# Side-chain changes in a minibinder against staphylococcal immunodominant antigen B

A phenylalanine sat among the strands of the binding site on immunodominant antigen B from Staphylococcus, with polar and charged residues nearby. A 77-residue minibinder met this site with a sheet of its own. All structures and binding effects described here came from computation, not from experiment.

Target sequence (possibly a single domain): MKKLTKITLSSVVALGTLFGVGYSIDNLHGNEAYAAQHQNVKPYYNYNGYTSKGTPSFVLDPAFINALKYDNFKINGVKIPYTTGKKAVPNAIKNVQKYDQTFAITNSNGTVARFVSFDANGKLTTKQLMKAYGNKLKLATNSQDIKVYVYNPNKQHYGIAFYTNKGKVQNIMIGHFAV

Starting binder: ELDFDFKKEGIGMTVDELKKVIKKYGPYTFFYDPPDDDDENYQALFLFKYKKKRYQLVVTVKDGKISNVLFSERKLN

Predicted structure:
């Protein structure tokens, strides 16, 4: 049972990643019709698994960046919604760890977060960030020796923040924040 | 390893007072997300590391004072 669970989890992660890019890899040569057959599919991205055991390179993926702009992504089954039609983002009620990410969860069943933070362990560089985000990435002032680069796709206080030291990304936060 | 119990001792402090406590452990990042016209009721995030652990504190501010602290620690890889 545990061996079957591990094999199934690996398979689900791979399938989830494929469906998270808005069109599957098996349709790179023509699967725009596949995405249209699903009708009203906005850009979306699903990430499953660890972020700090490897390089969290998904944050450089144009599919993720686009899904972030449309607030249509999940990380390990958790949504981090931007609530433009509501007055305020609900307060976080608990910190929950899933794999090696920490979610500030807003609902009782643990499926919605105000923000998530996770390590990048210096495995991404600011040069890579600039290449992926271009002039959309802004240097924010922060305390001490940490330089924080931010991308806020639609509104202030929502997006992705990259905590860097000496040109290397140490921590990443996605969700509601101000710098 | 921390000598300050953030979940108990942080209640009733201001954010500025808590910043002074956290600074004793080292560099930290502070994010807050107030509504445009409500700087007395919001949640904020502190991230810092100390002695091979990372700490995430989510503080709830009500009427200008900390009313709750969500605490998490994680071992550095």
């Amino acid at each position: 049972m545990k061996k079957l669970t591990k094999i199934t989890l690996s398979s689900v992660v791979a399938l989830g990643t494929l469906f998270g890019v808005g069109y599957s890899i098996d349709n790179l040569h023509g699967n725009e019709a596949y995405a249209a057959q699903h009708q009203n599919v906005k850009p979306y991205y699903n990430y499953n698994g660890y972020t700090s055991k490897g390089t969290p390179s998904f944050v450089l993926d144009p599919a993720f960046i686009n899904a972030l702009k449309y607030d249509n992504f999940k990380i390990n089954g958790v949504k981090i919604p931007y609530t433009t039609g509501k007055k305020a983002v609900p307060n976080a009620i608990k910190n929950v760890q899933k794999y090696d990410q920490t979610f500030a969860i807003t609902n009782s069943n643990g499926t919605v977060a105000r923000f998530v933070s996770f390590d990048a362990n210096g495995k991404l560089t600011t040069k890579q960030l600039m290449k992926a985000y271009g002039n959309k990435l802004k240097l924010a002032t922060n305390s001490q020796d940490i330089k924080v680069y931010v991308y806020n796709p639609n509104k202030q206080h929502y997006g992705i923040a990259f905590y860097t030291n000496k040109g290397k990304v140490q921590n990443i936060m996605i969700g509601h924040f101000a710098v | 390893e921390l000598d300050f119990d953030f979940k108990k001792e942080g209640i009733g402090m201001t954010v500025d007072e808590l910043k002074k406590v956290i600074k004793k452990y080292g560099p930290y990042t502070f994010f807050y997300d107030p509504p445009d016209d409500d700087d007395e009721n919001y949640q904020a995030l502190f991230l810092f590391k100390y002695k091979k652990k990372r700490y995430q504190l989510v503080v709830t501010v009500k009427d200008g004072k900390i009313s709750n602290v969500l605490f998490s620690e994680r071992k550095l890889n």

Each candidate was built from, and compared with, the best design so far, termed the template.

## 1. L45K

Binder L45, in the second strand, lay against target F115 and M173. Replacing it with lysine left predicted binding about the same, and the template was retained. K45 kept both contacts and hydrogen-bonded to the backbone of target H176, so its aliphatic stem probably stood in for leucine.

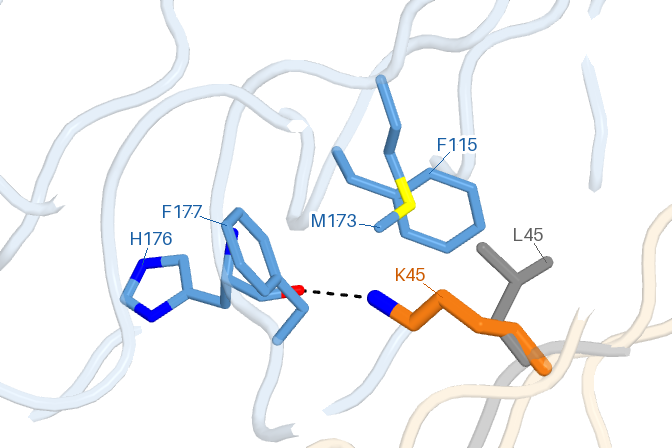
L45K beside target F115, M173, H176 and F177, with the old side chain in gray, the new one in orange and target residues in blue. These views use one predicted model apiece and draw its polar contacts as dashes; the text follows the consensus of the predictions, so the two can differ.

## 2. L70H and N77S

Binder L70 rested on target A92, I93 and K94 and made a backbone hydrogen bond to N95, whereas binder N77 had no stable partner. The candidate was far less likely to bind, by the model, and was discarded. No reliable pose emerged. A polar ring may have fitted the leucine's place poorly, but neither change was tested alone.

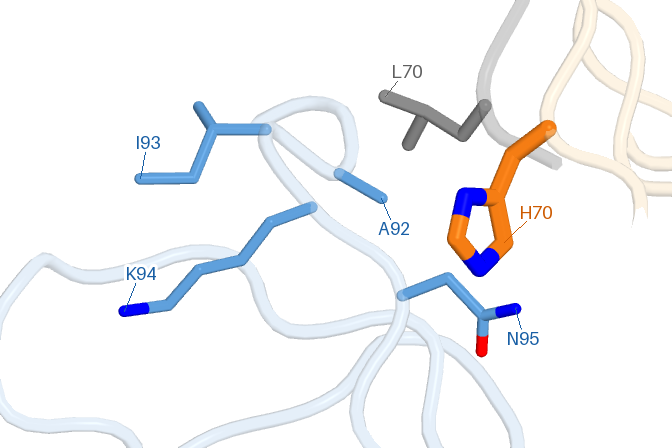
L70H with target A92, I93, K94 and N95.

## 3. Q43R and Q56N

Binder Q43 touched target N91 and A92, hydrogen-bonding to the latter's backbone. Binder Q56 hydrogen-bonded to target N95 and S117 and contacted T102. Together the changes were predicted to weaken binding and were dropped. The pose was uncertain, but asparagine may have been too short for its partners, or arginine unwelcome near target R114.

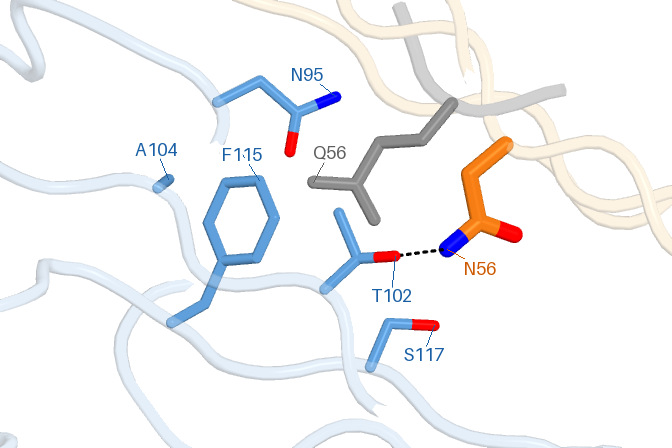
Q56N with target N95, T102, A104, F115 and S117.

## 4. P27S

Binder P27 occupied a loop without lasting target contact. Serine was expected neither to help nor to hurt, and the template stood. S27 also stayed clear of the target, which probably explained the indifference.

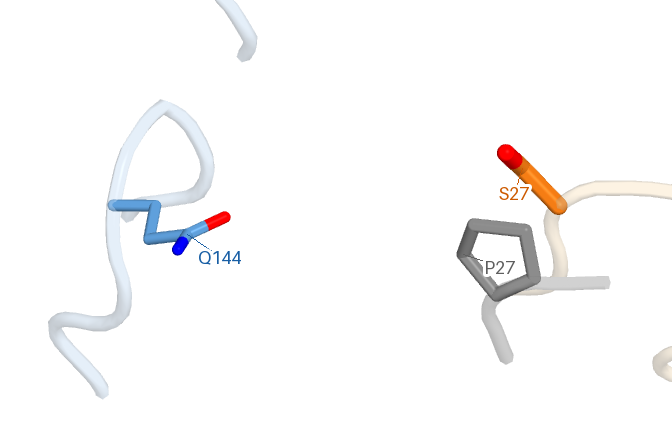
P27S near target Q144.

## 5. T29D and R74S

Binder T29 leaned on target Y163, while binder R74 touched target Q97 and formed a salt bridge with D119. The model rated the candidate about level with the template, which was kept. D29 retained Y163 and hydrogen-bonded to target N171, and S74 only grazed Q97. Binder R54 also lost its bridge to D119, but binder K49 formed one, perhaps compensating.

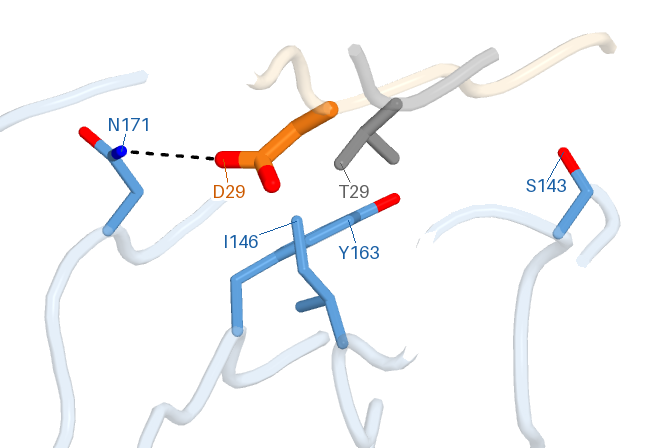
T29D with target S143, I146, Y163 and N171.

## 6. L45K and L70F

Binder L45 contacted target F115 and M173, and binder L70 lay along target residues A92 to N95. This pair was predicted to weaken binding sharply and was set aside. The complex could not be modelled with confidence. Because L45K alone had been neutral, suspicion fell on F70, whose rigid ring may have crowded the target.

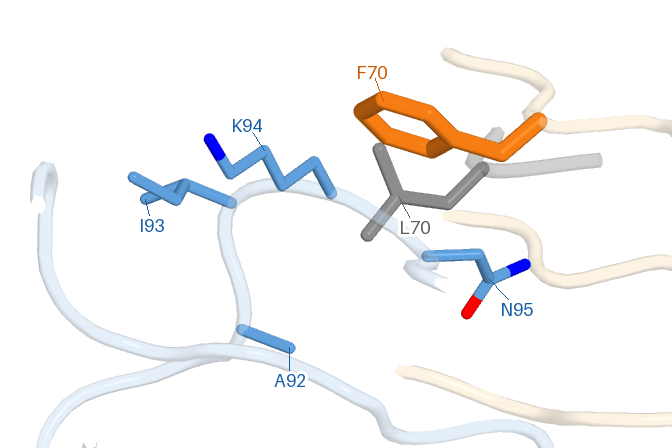
L70F with target A92, I93, K94 and N95.

## 7. P27N and R54H

Binder P27 had no regular partner, and binder R54, in the third strand, paired with target D119. The changes were expected to hurt binding and were not adopted. With no dependable pose, contacts offered no explanation, and the loss could not be assigned to either change.

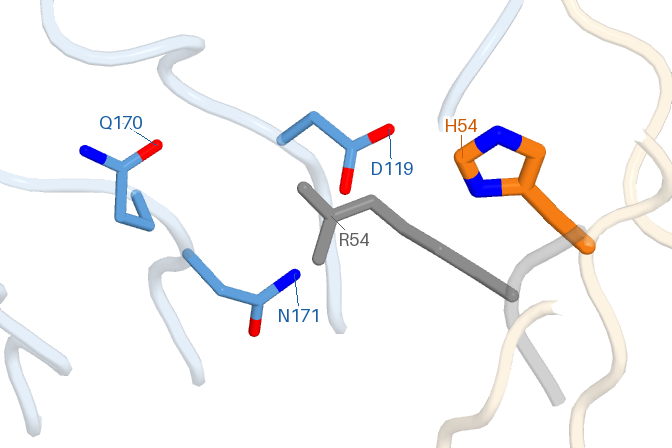
R54H with target D119, Q170 and N171.

## 8. F30N and S72N

Binder F30, in the first strand, made no consistent target contact, while binder S72 touched target N95. By the model, the candidate was less likely to bind, so the template remained. Its placement was uncertain. Removing F30 may have disturbed the binder's own fold, or N72 may have crowded N95.

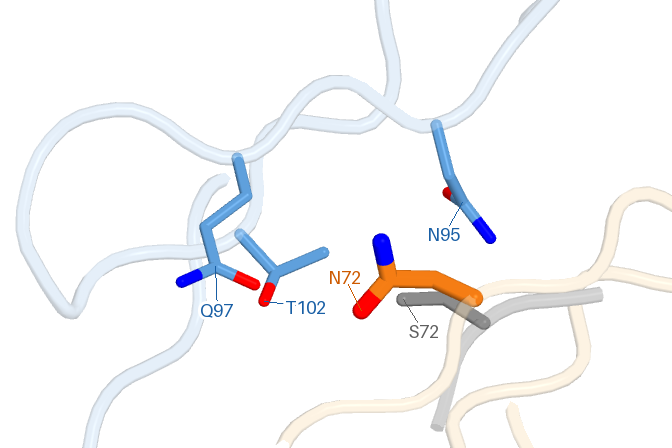
S72N with target N95, Q97 and T102.

## 9. R54D

Binder R54 supplied a positive charge opposite target D119. Aspartate was predicted to weaken binding and was rejected. No trustworthy pose was obtained, but placing one carboxylate beside another plausibly turned attraction into repulsion.

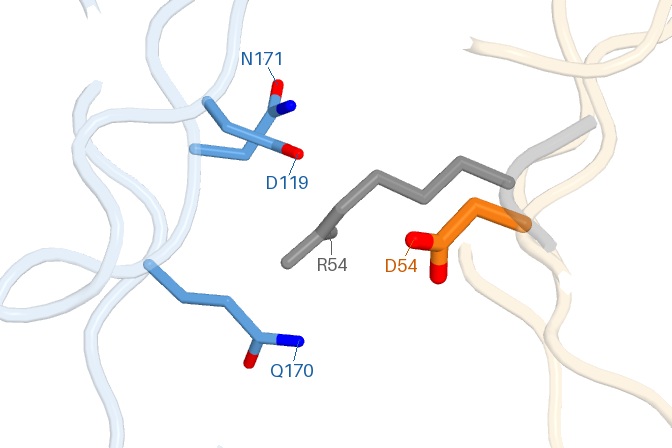
R54D with target D119, Q170 and N171.

## 10. Y28S

Binder Y28 lay in the loop before the first strand and held no persistent contact with the target. Serine made little difference to predicted binding and was not carried forward. S28 merely brushed target I146, suggesting a peripheral position.

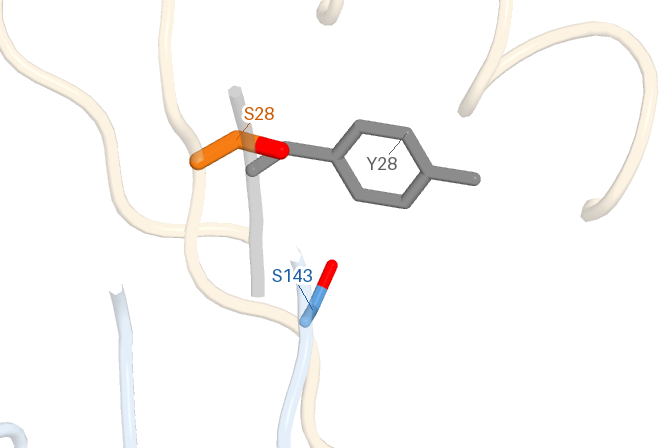
Y28S near target S143.

## 11. K23T

Binder K23, in the second helix, did not engage the target. The threonine candidate was about as likely to bind, by the model, and the template was unchanged. T23 likewise found no partner, and binder L45 lost its contact with target M173 at no evident cost.

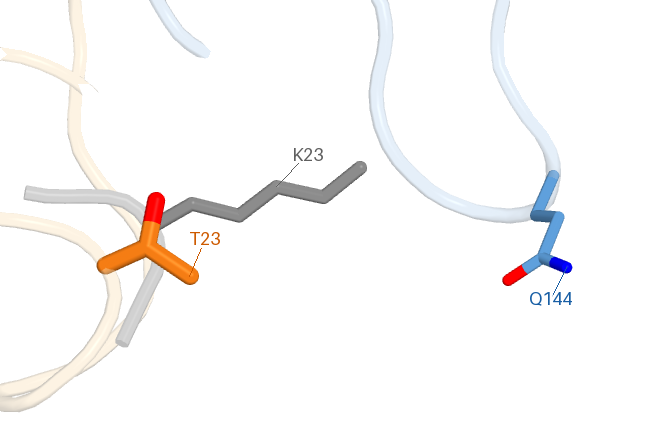
K23T near target Q144.

## 12. L45Y and L70F

Binder L45 covered target F115 and M173, and binder L70 adjoined target A92, I93, K94 and N95. Making both aromatic was expected to hurt, and the candidate was dropped. Its pose was unreliable. Every candidate with a ring at position 70 had fared poorly, consistent with limited room, although each carried a second change.

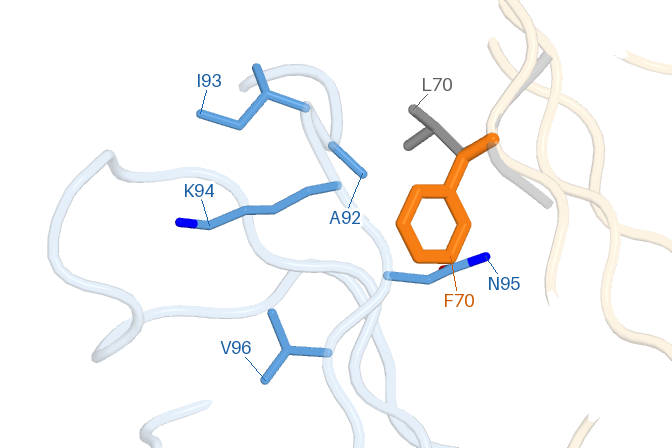
L70F, laid onto the template's pose, with target A92, I93, K94, N95 and V96.

## 13. P27L and Q43R

Binder P27 lacked a stable contact, whereas binder Q43 engaged target N91 and A92. The model judged binding less likely, and neither change was kept. No convincing pose was found. Q43R was shared with candidate 3, hinting at repulsion from target R114, though it was never isolated.

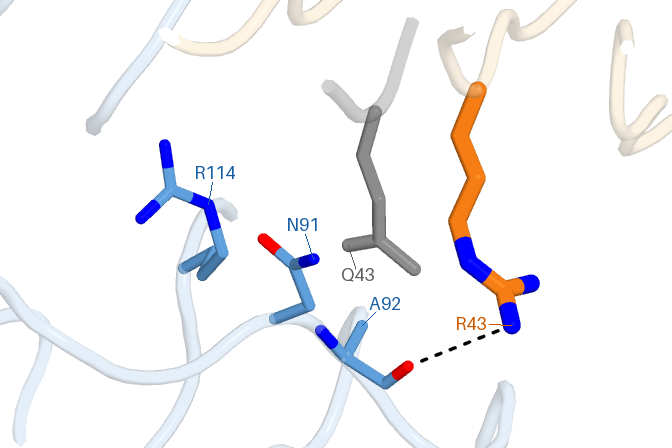
Q43R with target N91, A92 and R114.

## 14. V58M

Binder V58, in the third strand, touched only target F115. Methionine was predicted to strengthen binding, and this candidate became the template. M58 reached target N95 and T102 as well as F115, probably filling space that valine had left empty. The pose shifted: binder T29, Y32 and P35 gained packing against target V148, A178 and N91, respectively, while binder Q43 released N91 and binder L45 left F115.

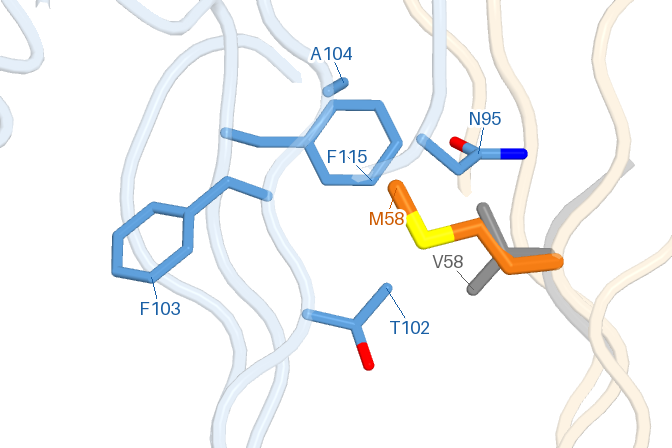
V58M with target N95, T102, F103, A104 and F115, the earlier binder laid onto the new pose.

## 15. P35Y and M58W

Binder P35, in a loop, rested on target N91, and binder M58 spanned target N95, T102 and F115. The pair was expected to hurt binding greatly, so the methionine template stayed. In a shifted pose, Y35 touched target V89 and hydrogen-bonded to the backbone of Q156. W58 lay on target R114 and F115, away from N95 and T102. Either large ring could have displaced the binder.

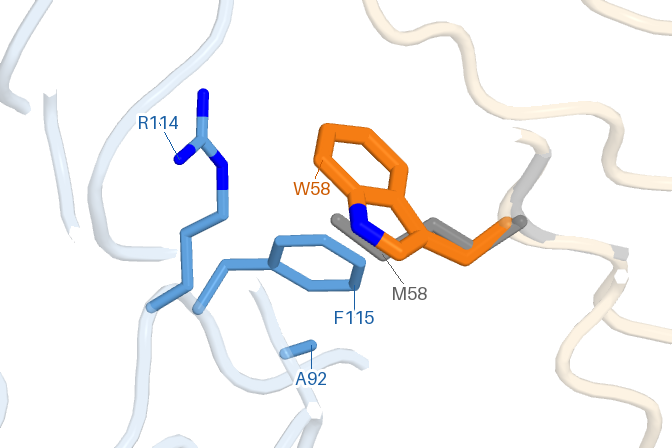
M58W with target A92, R114 and F115, the earlier binder laid onto the new pose.

## 16. D33L and P35Y

Binder D33 formed a salt bridge with target R114 and touched H176, while binder P35 contacted target N91. Binding became much less likely, by the model, and the candidate was discarded. The pose was too uncertain to interpret. Leucine could not pair with R114, but P35Y had now appeared in two large losses and was also suspect.

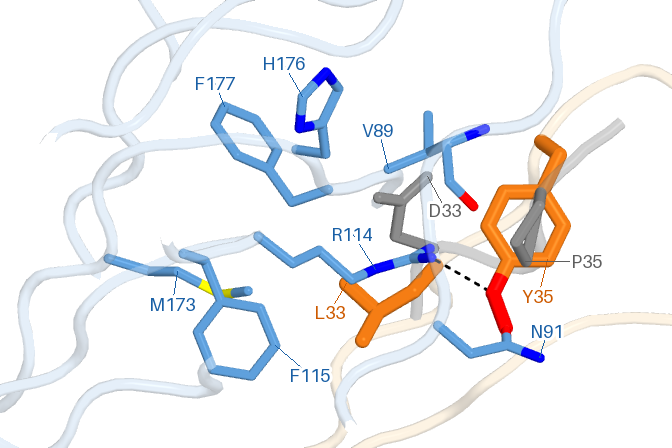
P35Y and D33L with target V89, N91, R114, F115, M173, H176 and F177.

## 17. P35R and R54A

Binder P35 lay on target N91. In this template, binder R54 bridged to target D119 and both packed against and hydrogen-bonded to Q170. Predicted binding hardly moved, and the template was kept. A54 made no lasting contact. R35 hydrogen-bonded to target N91 and the V89 backbone and touched P90 and R114, despite sharing the latter's charge. Gains and losses may have cancelled, or the R54 bridge may have been dispensable.

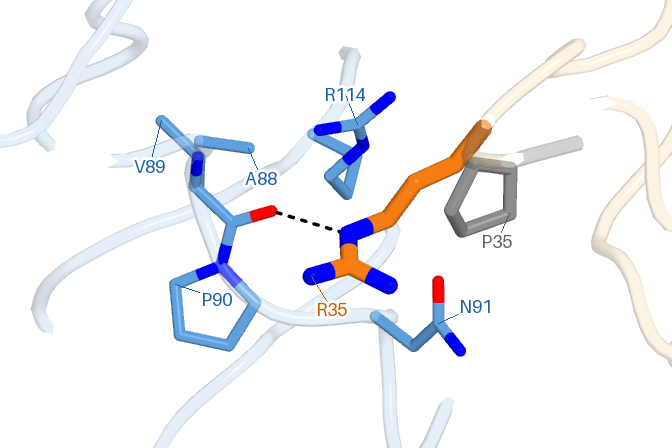
P35R with target A88, V89, P90, N91 and R114.

## 18. E40L and M58W

Binder E40 sat in a loop with no steady partner, and binder M58 contacted target N95, T102 and F115. The changes were predicted to strengthen binding greatly, and both were carried forward. W58 kept methionine's partners and added target F103, A104 and S117, while binder Q56 lost its hydrogen bond to S117. The broad indole probably covered this patch more fully. Tryptophan had fared badly alongside Y35, however, so its benefit appeared to depend on context. L40 did not engage the target, but an indirect contribution could not be excluded.

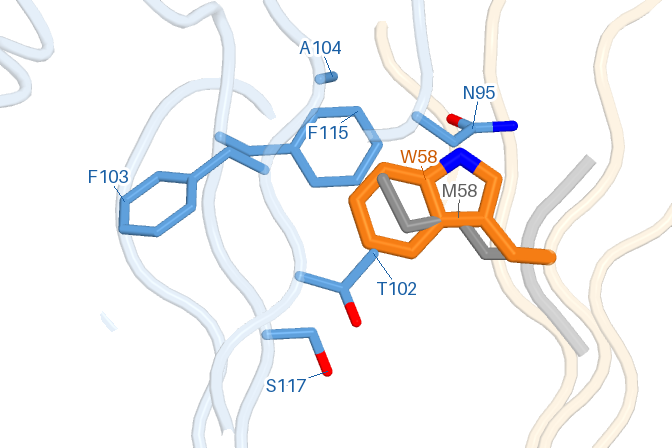
M58W with target N95, T102, F103, A104, F115 and S117.

## Final design and site preferences

Candidate 18 was the best overall. It differed from the start by E40L and V58W, had a confidently modelled interface and was far more likely to bind, by the model.

Final binder: ELDFDFKKEGIGMTVDELKKVIKKYGPYTFFYDPPDDDDLNYQALFLFKYKKKRYQLWVTVKDGKISNVLFSERKLN

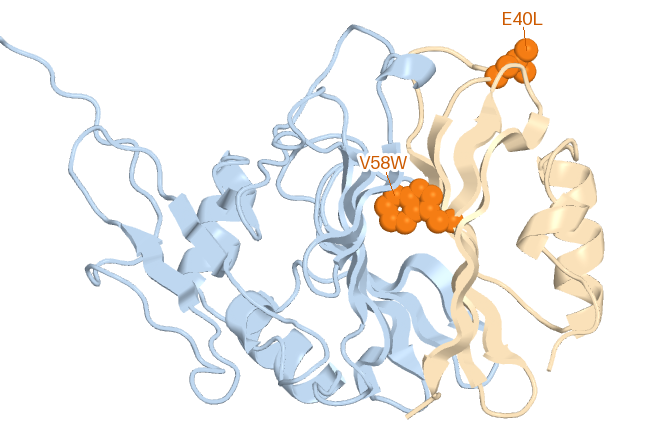
The final complex, with the target in pale blue, the binder in pale orange and side chains differing from the start as orange spheres.

The predictions favored a large hydrophobic side chain at binder position 58, over target F115, T102 and N95. Methionine improved on valine by itself, and tryptophan did best with L40 and P35 present. Binder F31 provided another nonpolar anchor against target V148, A161, M173, F177 and V179, beside a backbone hydrogen bond from binder Y32 to target A178, although neither binder residue was varied.

Around these anchors, the favored design paired binder D33 with target R114, binder R54 and R74 with target D119, and binder K49 with target D145. Either arginine could be replaced in a double change without predicted loss. Position 45 accepted lysine, and positions 23, 27 and 28 each tolerated a small polar residue.

The clearest feature to avoid was an acid at position 54, near target D119. The predictions also disfavored candidates with a ring at position 70, arginine at 43 or tyrosine at 35, although these changes were only ever seen in combination with others.